Mutating a nanobody against a DUF1896 protein

The target was a DUF1896 domain-containing protein from Bacteroidota, possibly one domain of it: MQQILREKLWDYIVSHNPELILGLQDEFSVKSYLTEKVSAVSQLIEAMKAERKPPYIIEEACLQAMTAELRPSRFLYIREIFEEEFPVQFEALQESGTLTYEIINLIRECQPLFGELGFRENGEYGFLRYAVIAQIDEYLK

The starting binder was a nanobody, numbered sequentially along its chain: QVQLVESGGALVQPGGSLRLSCAASGFTSSIFLMRWYRQAPGKEREWVAGMYVITGRTSYEDSVKGRFTISRDDARNTVYLQMNSLKPEDTAVYYCNVFSVDSYWGQGTQVTVSS

The two are predicted to dock like this:
């Protein structure tokens, strides 16, 4: 179970929060992060096994628990806005293979906006969206 | 099963060029980083070049900048190291390394630069 959860958490982070892996700076820090998060759900695993839950249900519940602090994803939020509002540039960067890199840079540029306007699970804020659009527009100049 | 297979190592003269290949297979988790290391006789293994697969960013050890280029073939899950202006100090066994959920190593390919 623990190795499967490390792999699922890894795949989740790569697709939803790749900036986290880059920010940890080395393999030891990444492995420590994954191990710590999987260990933190050990009691949940044992409780659900005692309730005789199927393994796929346990894995899903553990992944939800381990990823709670990673939601909502700033990476995906910016990516969605970029695709909707700047589709020509989005497609060009996607074709050149540099899109993910540019979005990670935009997370840094948008850091004050997320802090000031808030970014919580439960949907988008209208002012935040417009502020992010303006930041992307400035970034592309 | 995860496998990394390097190829392309050879004997070349100083100033020559080589292209190394690393074919990756059997990965069930996302590949994040592909790297080249080298180990000369009697020395520790040292990092040479790397590519973050998901961003396309590349980086190089100072002594190879401008001479070596890392690249990737998306269709074949293969990473390349183009080595130009080769010097005798580039003589080493070159290793492919892949970082996914864990770190994986190839068996190495010998590069010898000698007149």
């Amino acid at each position: 179970m623990q190795q499967i959860l490390r792999e699922k958490l890894w795949d989740y982070i790569v697709s939803h929060n790749p900036e986290l892996i880059l920010g940890l700076q080395d393999e030891f820090s990444v492995k420590s992060y994954l191990t710590e998060k999987v260990s933190a759900v050990s009691q949940l695993i044992e409780a659900m096994k005692a309730e005789r839950k199927p393994p796929y249900i346990i894995e899903e519940a553990c992944l939800q628990a381990m990823t709670a602090e990673l939601r909502p994803s700033r990476f995906l939020y910016i990516r969605e806005i970029f695709e909707e509002e700047f589709p020509v540039q989005f497609e060009a960067l996607q074709e050149s293979g540099t899109l993910t890199y540019e979005i990670i840079n935009l997370i840094r540029e948008c850091q004050p906006l997320f802090g000031e306007l808030g970014f919580r699970e439960n949907g988008e804020y209208g002012f935040l969206r417009y502020a992010v659009i303006a930041q992307i527009d400035e970034y592309l100049k | 099963q995860v496998q990394l297979v390097e190829s392309g190592g050879a004997l070349v003269q100083p100033g020559g060029s080589l292209r190394l290949s690393c074919a990756a297979s059997g990965f069930t988790s996302s590949i994040f980083l592909m790297r080249w290391y080298r180990q000369a006789p009697g020395k520790e293994r040292e990092w040479v070049a790397g590519m973050y697969v998901i961003t396309g960013r590349t980086s190089y050890e100072d002594s190879v900048k401008g001479r070596f280029t890392i690249s990737r073939d998306d269709a074949r899950n293969t990473v390349y190291l183009q080595m130009n202006s080769l010097k005798p100090e580039d003589t080493a066994v070159y290793y492919c390394n892949v970082f996914s959920v864990d770190s994986y190593w190839g068996q190495g390919t010998q590069v010898t630069v000698s007149s």

The site was largely helical. Target residues W10, V14, I21, L22 and V30 offered a hydrophobic surface, bordered by acidic E7, D11 and E27 and basic R6 and K31, while Y101 lay against the binder's CDR2. All structures and outcomes here are computer predictions of binding, not measurements. Each variant was built on, and compared with, the best design so far, called the incumbent. Mutations always refer to the binder.

The first variant was S30A+T55Y+S103E. S30 had hydrogen-bonded to target W10 and D11 and touched V14, T55 had rested on Y101, and S103 had hydrogen-bonded to E27. The variant scored above the start and became the incumbent. A30 kept the backbone hydrogen bonds. Y55 reached target L22, T100 and I104 and bonded to the backbone of P18 and L22, although binder F32 and Y52 lost touch with L22. E103 put like charges together at E27. Added burial at position 55 may have outweighed that repulsion, but the mutations were not separated.

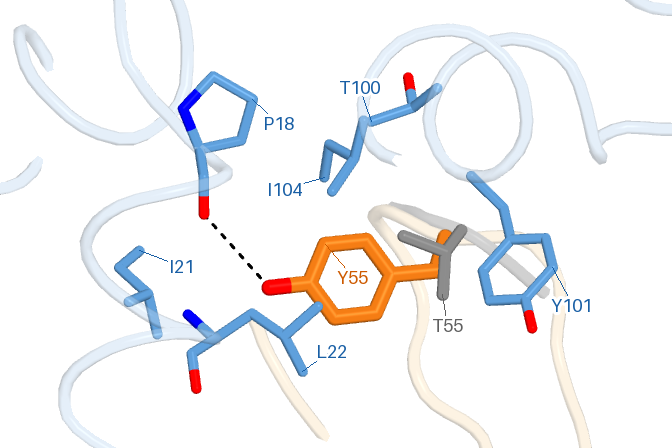
T55Y near target P18, L22, T100 and I104, with the old side chain gray, the new one orange and target residues blue. Here and below, any dashes link polar atoms that lie close in one sampled model; a bond that most other predictions lack is treated as absent in the text.

Next came S29N+F99W. S29 had only grazed target E7, W10 and D11, whereas F99 lay against W10, E27 and V30. The modelled interaction got stronger, and both mutations were kept. N29 contacted E7 and hydrogen-bonded to D11, and W99 extended to I21. A neutral amide suits an acidic edge and an indole covers more hydrophobic surface, so either could have helped.

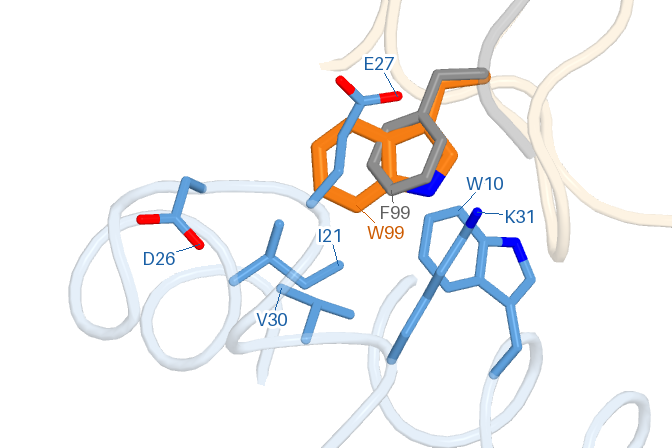
F99W among target W10, I21, E27 and V30.

T28A+G56R changed a threonine that brushed target D11 and a glycine that shared a backbone hydrogen bond with G97. It was inferior by the score and was dropped. A28 made no lasting contact, and R56 merely skimmed S96 and G97, without that bond. Glycine permits close backbone approaches, which arginine may have prevented, though T28A could also have contributed.

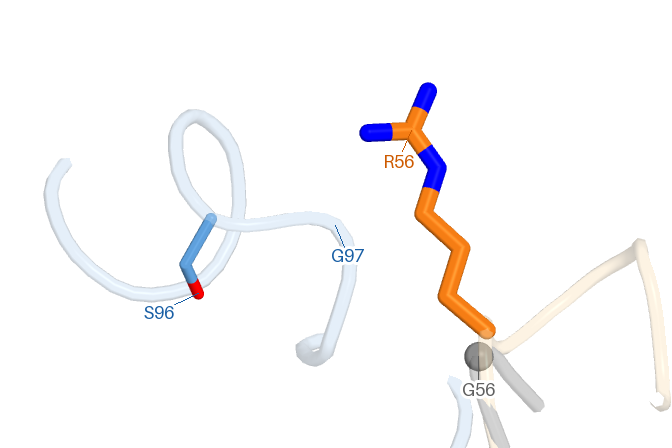
G56R beside target S96 and G97.

N29S+Y55S+W99F removed the amide at target D11, the tyrosine now lying on L22, T100, Y101 and I104, and the indole on W10 and I21. It scored far below the incumbent, with no reliable binding mode. Because the two reversions merely recreated the first variant, which had docked, Y55S was the likely reason docking failed. Serine probably left that hydrophobic patch uncovered.

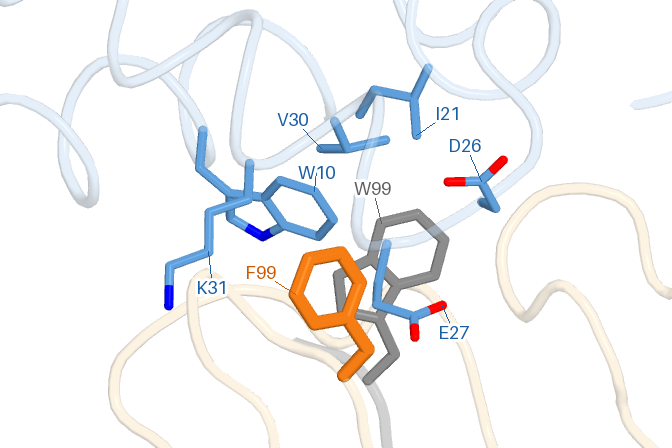
W99F with target W10, I21, E27 and V30.

A30E replaced the alanine that touched target V14 and bonded through its backbone to W10 and D11. The mutation was computed to be unfavorable and was not kept. Those contacts survived, but the glutamate now pressed against D11, suggesting a cost from adjacent negative charges.

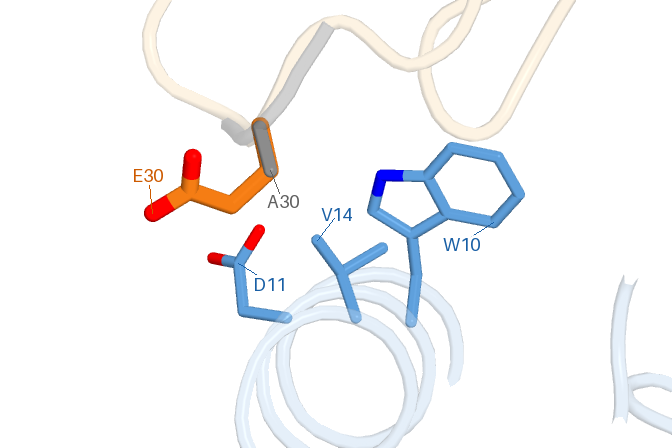
A30E next to target W10, D11 and V14.

Y55F took the hydroxyl off the ring lying on target L22, T100, Y101 and I104. The score was essentially unchanged, so tyrosine stayed. Phenylalanine touched the same residues, implying that the hydroxyl contributed little.

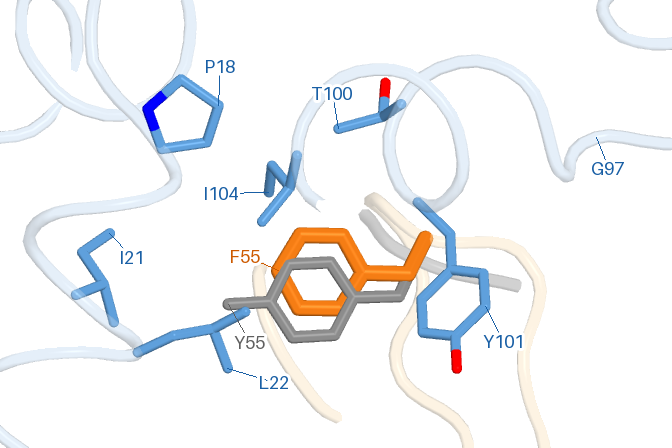
Y55F amid target L22, T100, Y101 and I104.

F32L+I54A shortened two hydrophobic side chains, F32 on target W10 and I21, and I54 on V14 and T100. It scored about level with the incumbent, which stood. L32 kept both partners, while A54 scarcely reached V14 and W99 lost I21. New contacts may have compensated, as binder Y52 met L22 and Y55 touched P18 and bonded to the backbone of V14.

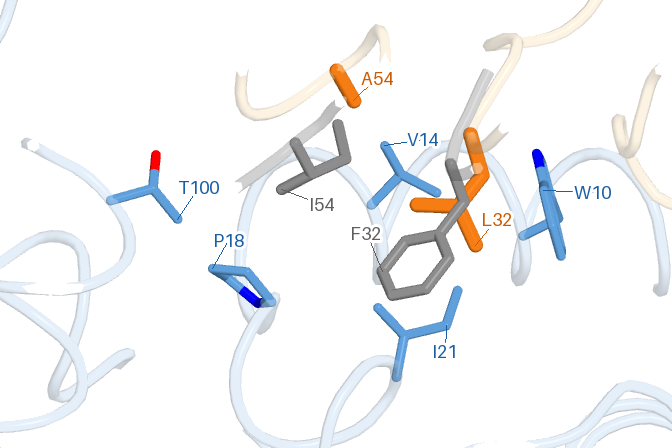
F32L and I54A with target W10, V14, I21 and T100.

Y55L put a branched aliphatic group in place of the ring on target L22, T100, Y101 and I104. This variant was expected to be a stronger binder and became the incumbent. L55 gave up I104 but held the rest, and binder F32 regained L22. Leucine may fit the space better than either aromatic ring, although the contacts alone did not explain the gain.

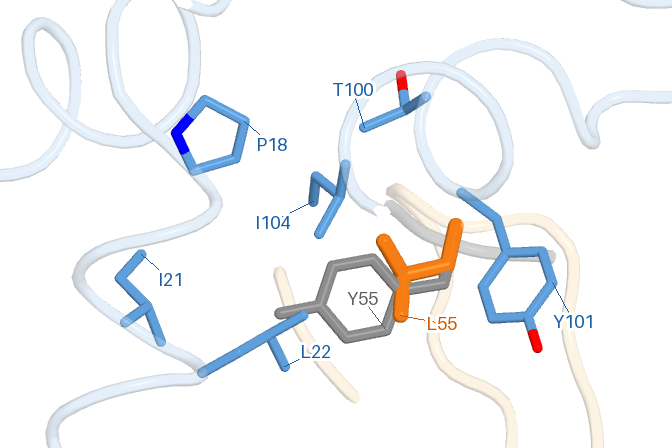
Y55L among target L22, T100, Y101 and I104.

N29D+S100V+E103A altered the asparagine bonded to target D11, a serine at the fringe of W10, and the glutamate near E27. It was far inferior by the score and yielded no credible complex. Any relief of repulsion at E27 was evidently insufficient. A new carboxylate facing E7 and D11 was a plausible cause, but this variant could not single it out.

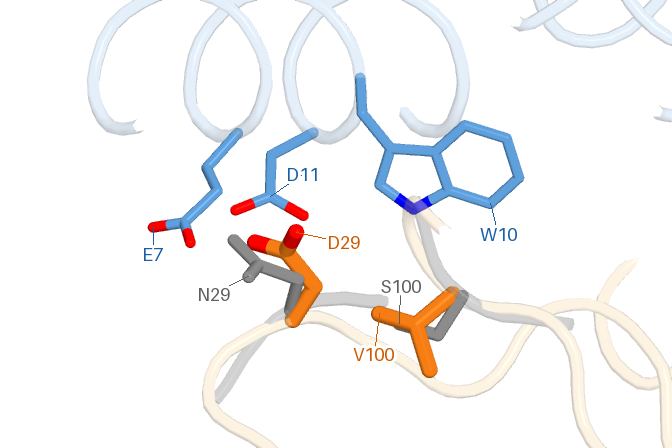
N29D and S100V, overlaid on the earlier design's pose, with target E7, W10 and D11.

F32I+W99H+V101F changed the residues surrounding target W10. F32 had also touched I21 and L22, W99 had spanned I21, D26, E27 and V30, and V101 had met E7. The modelled interaction became much weaker, and the variant was discarded. H99 had no stable contact, I32 traded I21 and L22 for V14, and F101 spread toward Q3 and R6. Salt bridges from binder R35 to E27 and from D102 to R6 vanished, as did the bond from A30 to W10. Losing the large indole probably mattered, though the other mutations may have shifted the binder too.

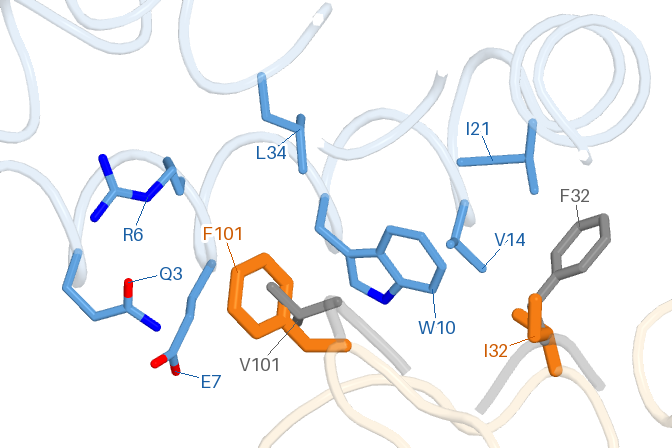
V101F and F32I with target Q3, R6, E7, W10 and V14.

I54T+S100I replaced an isoleucine that touched target V14 and T100, with a backbone hydrogen bond to the latter, and the serine skirting W10. It was computed to be strongly unfavorable and could not be placed with confidence. Since alanine had been tolerated at position 54, lost bulk seemed an insufficient explanation. Threonine's polarity or crowding by I100 might have been responsible.

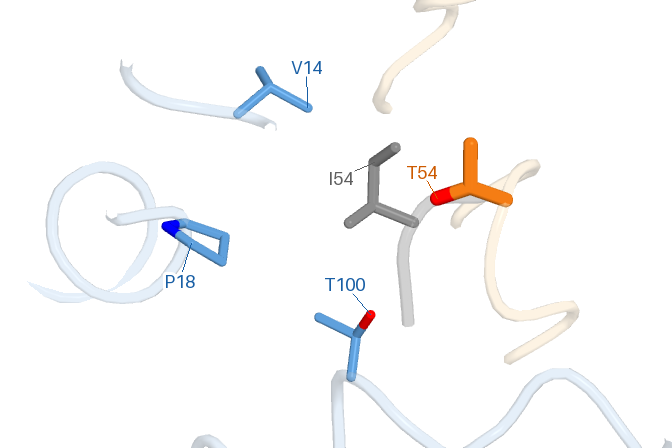
I54T, overlaid on the earlier design's pose, with target V14, P18 and T100.

R35Y+I54N+L55Y changed the arginine paired with target E27, the isoleucine on V14 and T100, and the leucine on L22, T100 and Y101. It scored far below the incumbent and lacked a dependable pose. Y55 had docked before, so suspicion fell on removing the salt bridge, placing a polar amide against V14, or both.

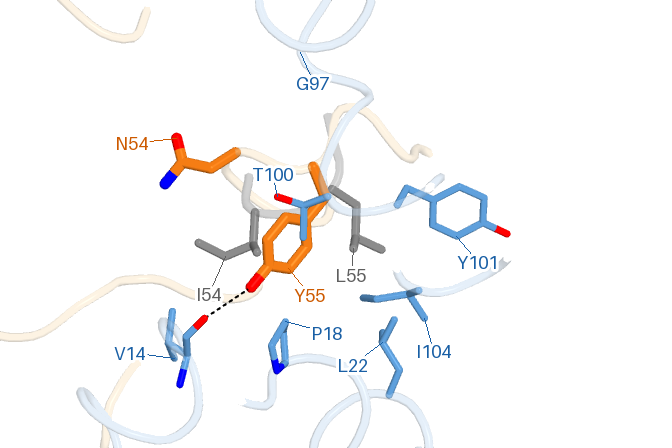
L55Y and I54N near target V14, L22, T100 and Y101.

N29D was then made alone, at the amide that touched target E7 and bonded to D11. The variant was expected to be a much weaker binder, and no convincing complex formed. Aspartate is nearly the shape of asparagine but is negative and lacks its side-chain hydrogen-bond donor, so repulsion and the lost bond were the likely causes. This mutation could by itself account for the result of N29D+S100V+E103A.

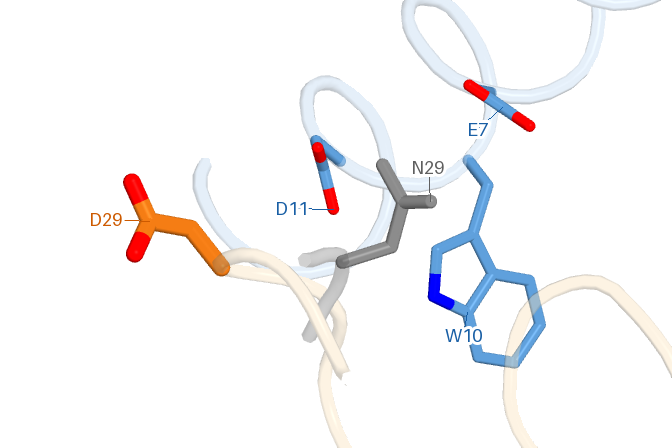
N29D, overlaid on the earlier design's pose, with target E7, W10 and D11.

F32L, also alone, replaced the ring on target W10, I21 and L22. The score hardly moved, and F32 was retained. L32 held W10 and I21 but not L22, while binder W99 lost I21 and D102 lost its salt bridge to R6. Apparently this position did not require an aromatic ring.

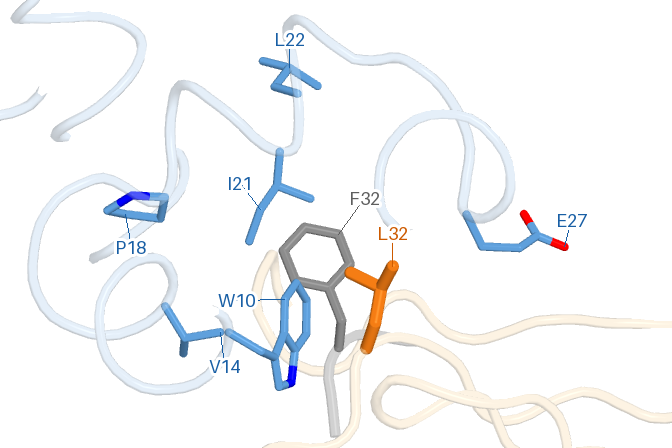
F32L beside target W10, I21 and L22.

L55R+R57E+D102G changed the leucine on target L22, T100 and Y101, the arginine resting on Y101, and the aspartate paired with R6. The modelled interaction weakened sharply, leaving no trustworthy pose, and the incumbent stood. A charge on the hydrophobic patch, the reversed charge beside Y101 and the missing salt bridge could each have contributed.

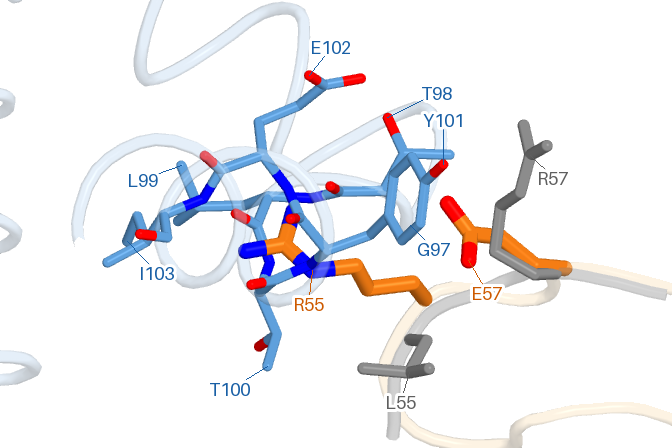
L55R and R57E, overlaid on the earlier design's pose, with target T100, Y101 and E102.

The best design overall carried S29N+S30A+T55L+F99W+S103E, scored far above the start and had a confidently predicted interface: QVQLVESGGALVQPGGSLRLSCAASGFTNAIFLMRWYRQAPGKEREWVAGMYVILGRTSYEDSVKGRFTISRDDARNTVYLQMNSLKPEDTAVYYCNVWSVDEYWGQGTQVTVSS

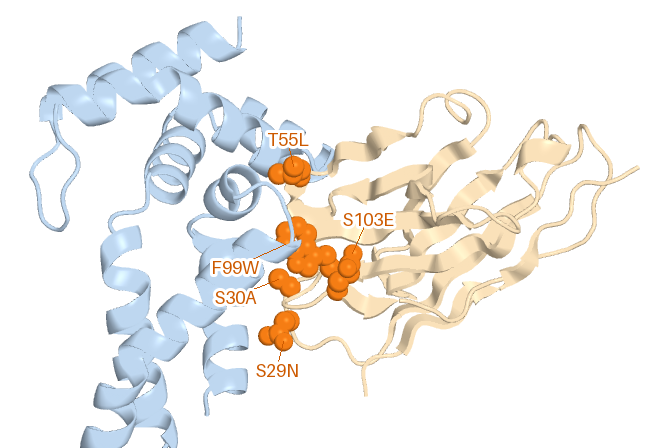
The final complex, with the target pale blue, the binder pale orange and side chains that differ from the start as orange spheres.

The predictions favored a binder that covers two hydrophobic patches. Around target W10 and I21, that meant a large aromatic at binder position 99, as in the tryptophan variants, with phenylalanine or leucine at 32 and valine at 101. Against target L22, T100 and Y101, position 55 did best with leucine, followed by tyrosine or phenylalanine, while serine appeared inadequate. Beside target E7 and D11, the predictions favored neutral asparagine at 29 and a small residue at 30, and disfavored acids at both. Keeping G56, a nonpolar residue at 54, S100 and the R35 salt bridge to E27 appeared prudent, although these were changed only in combinations. E103 was carried along beside a like charge, with no evidence that it helped.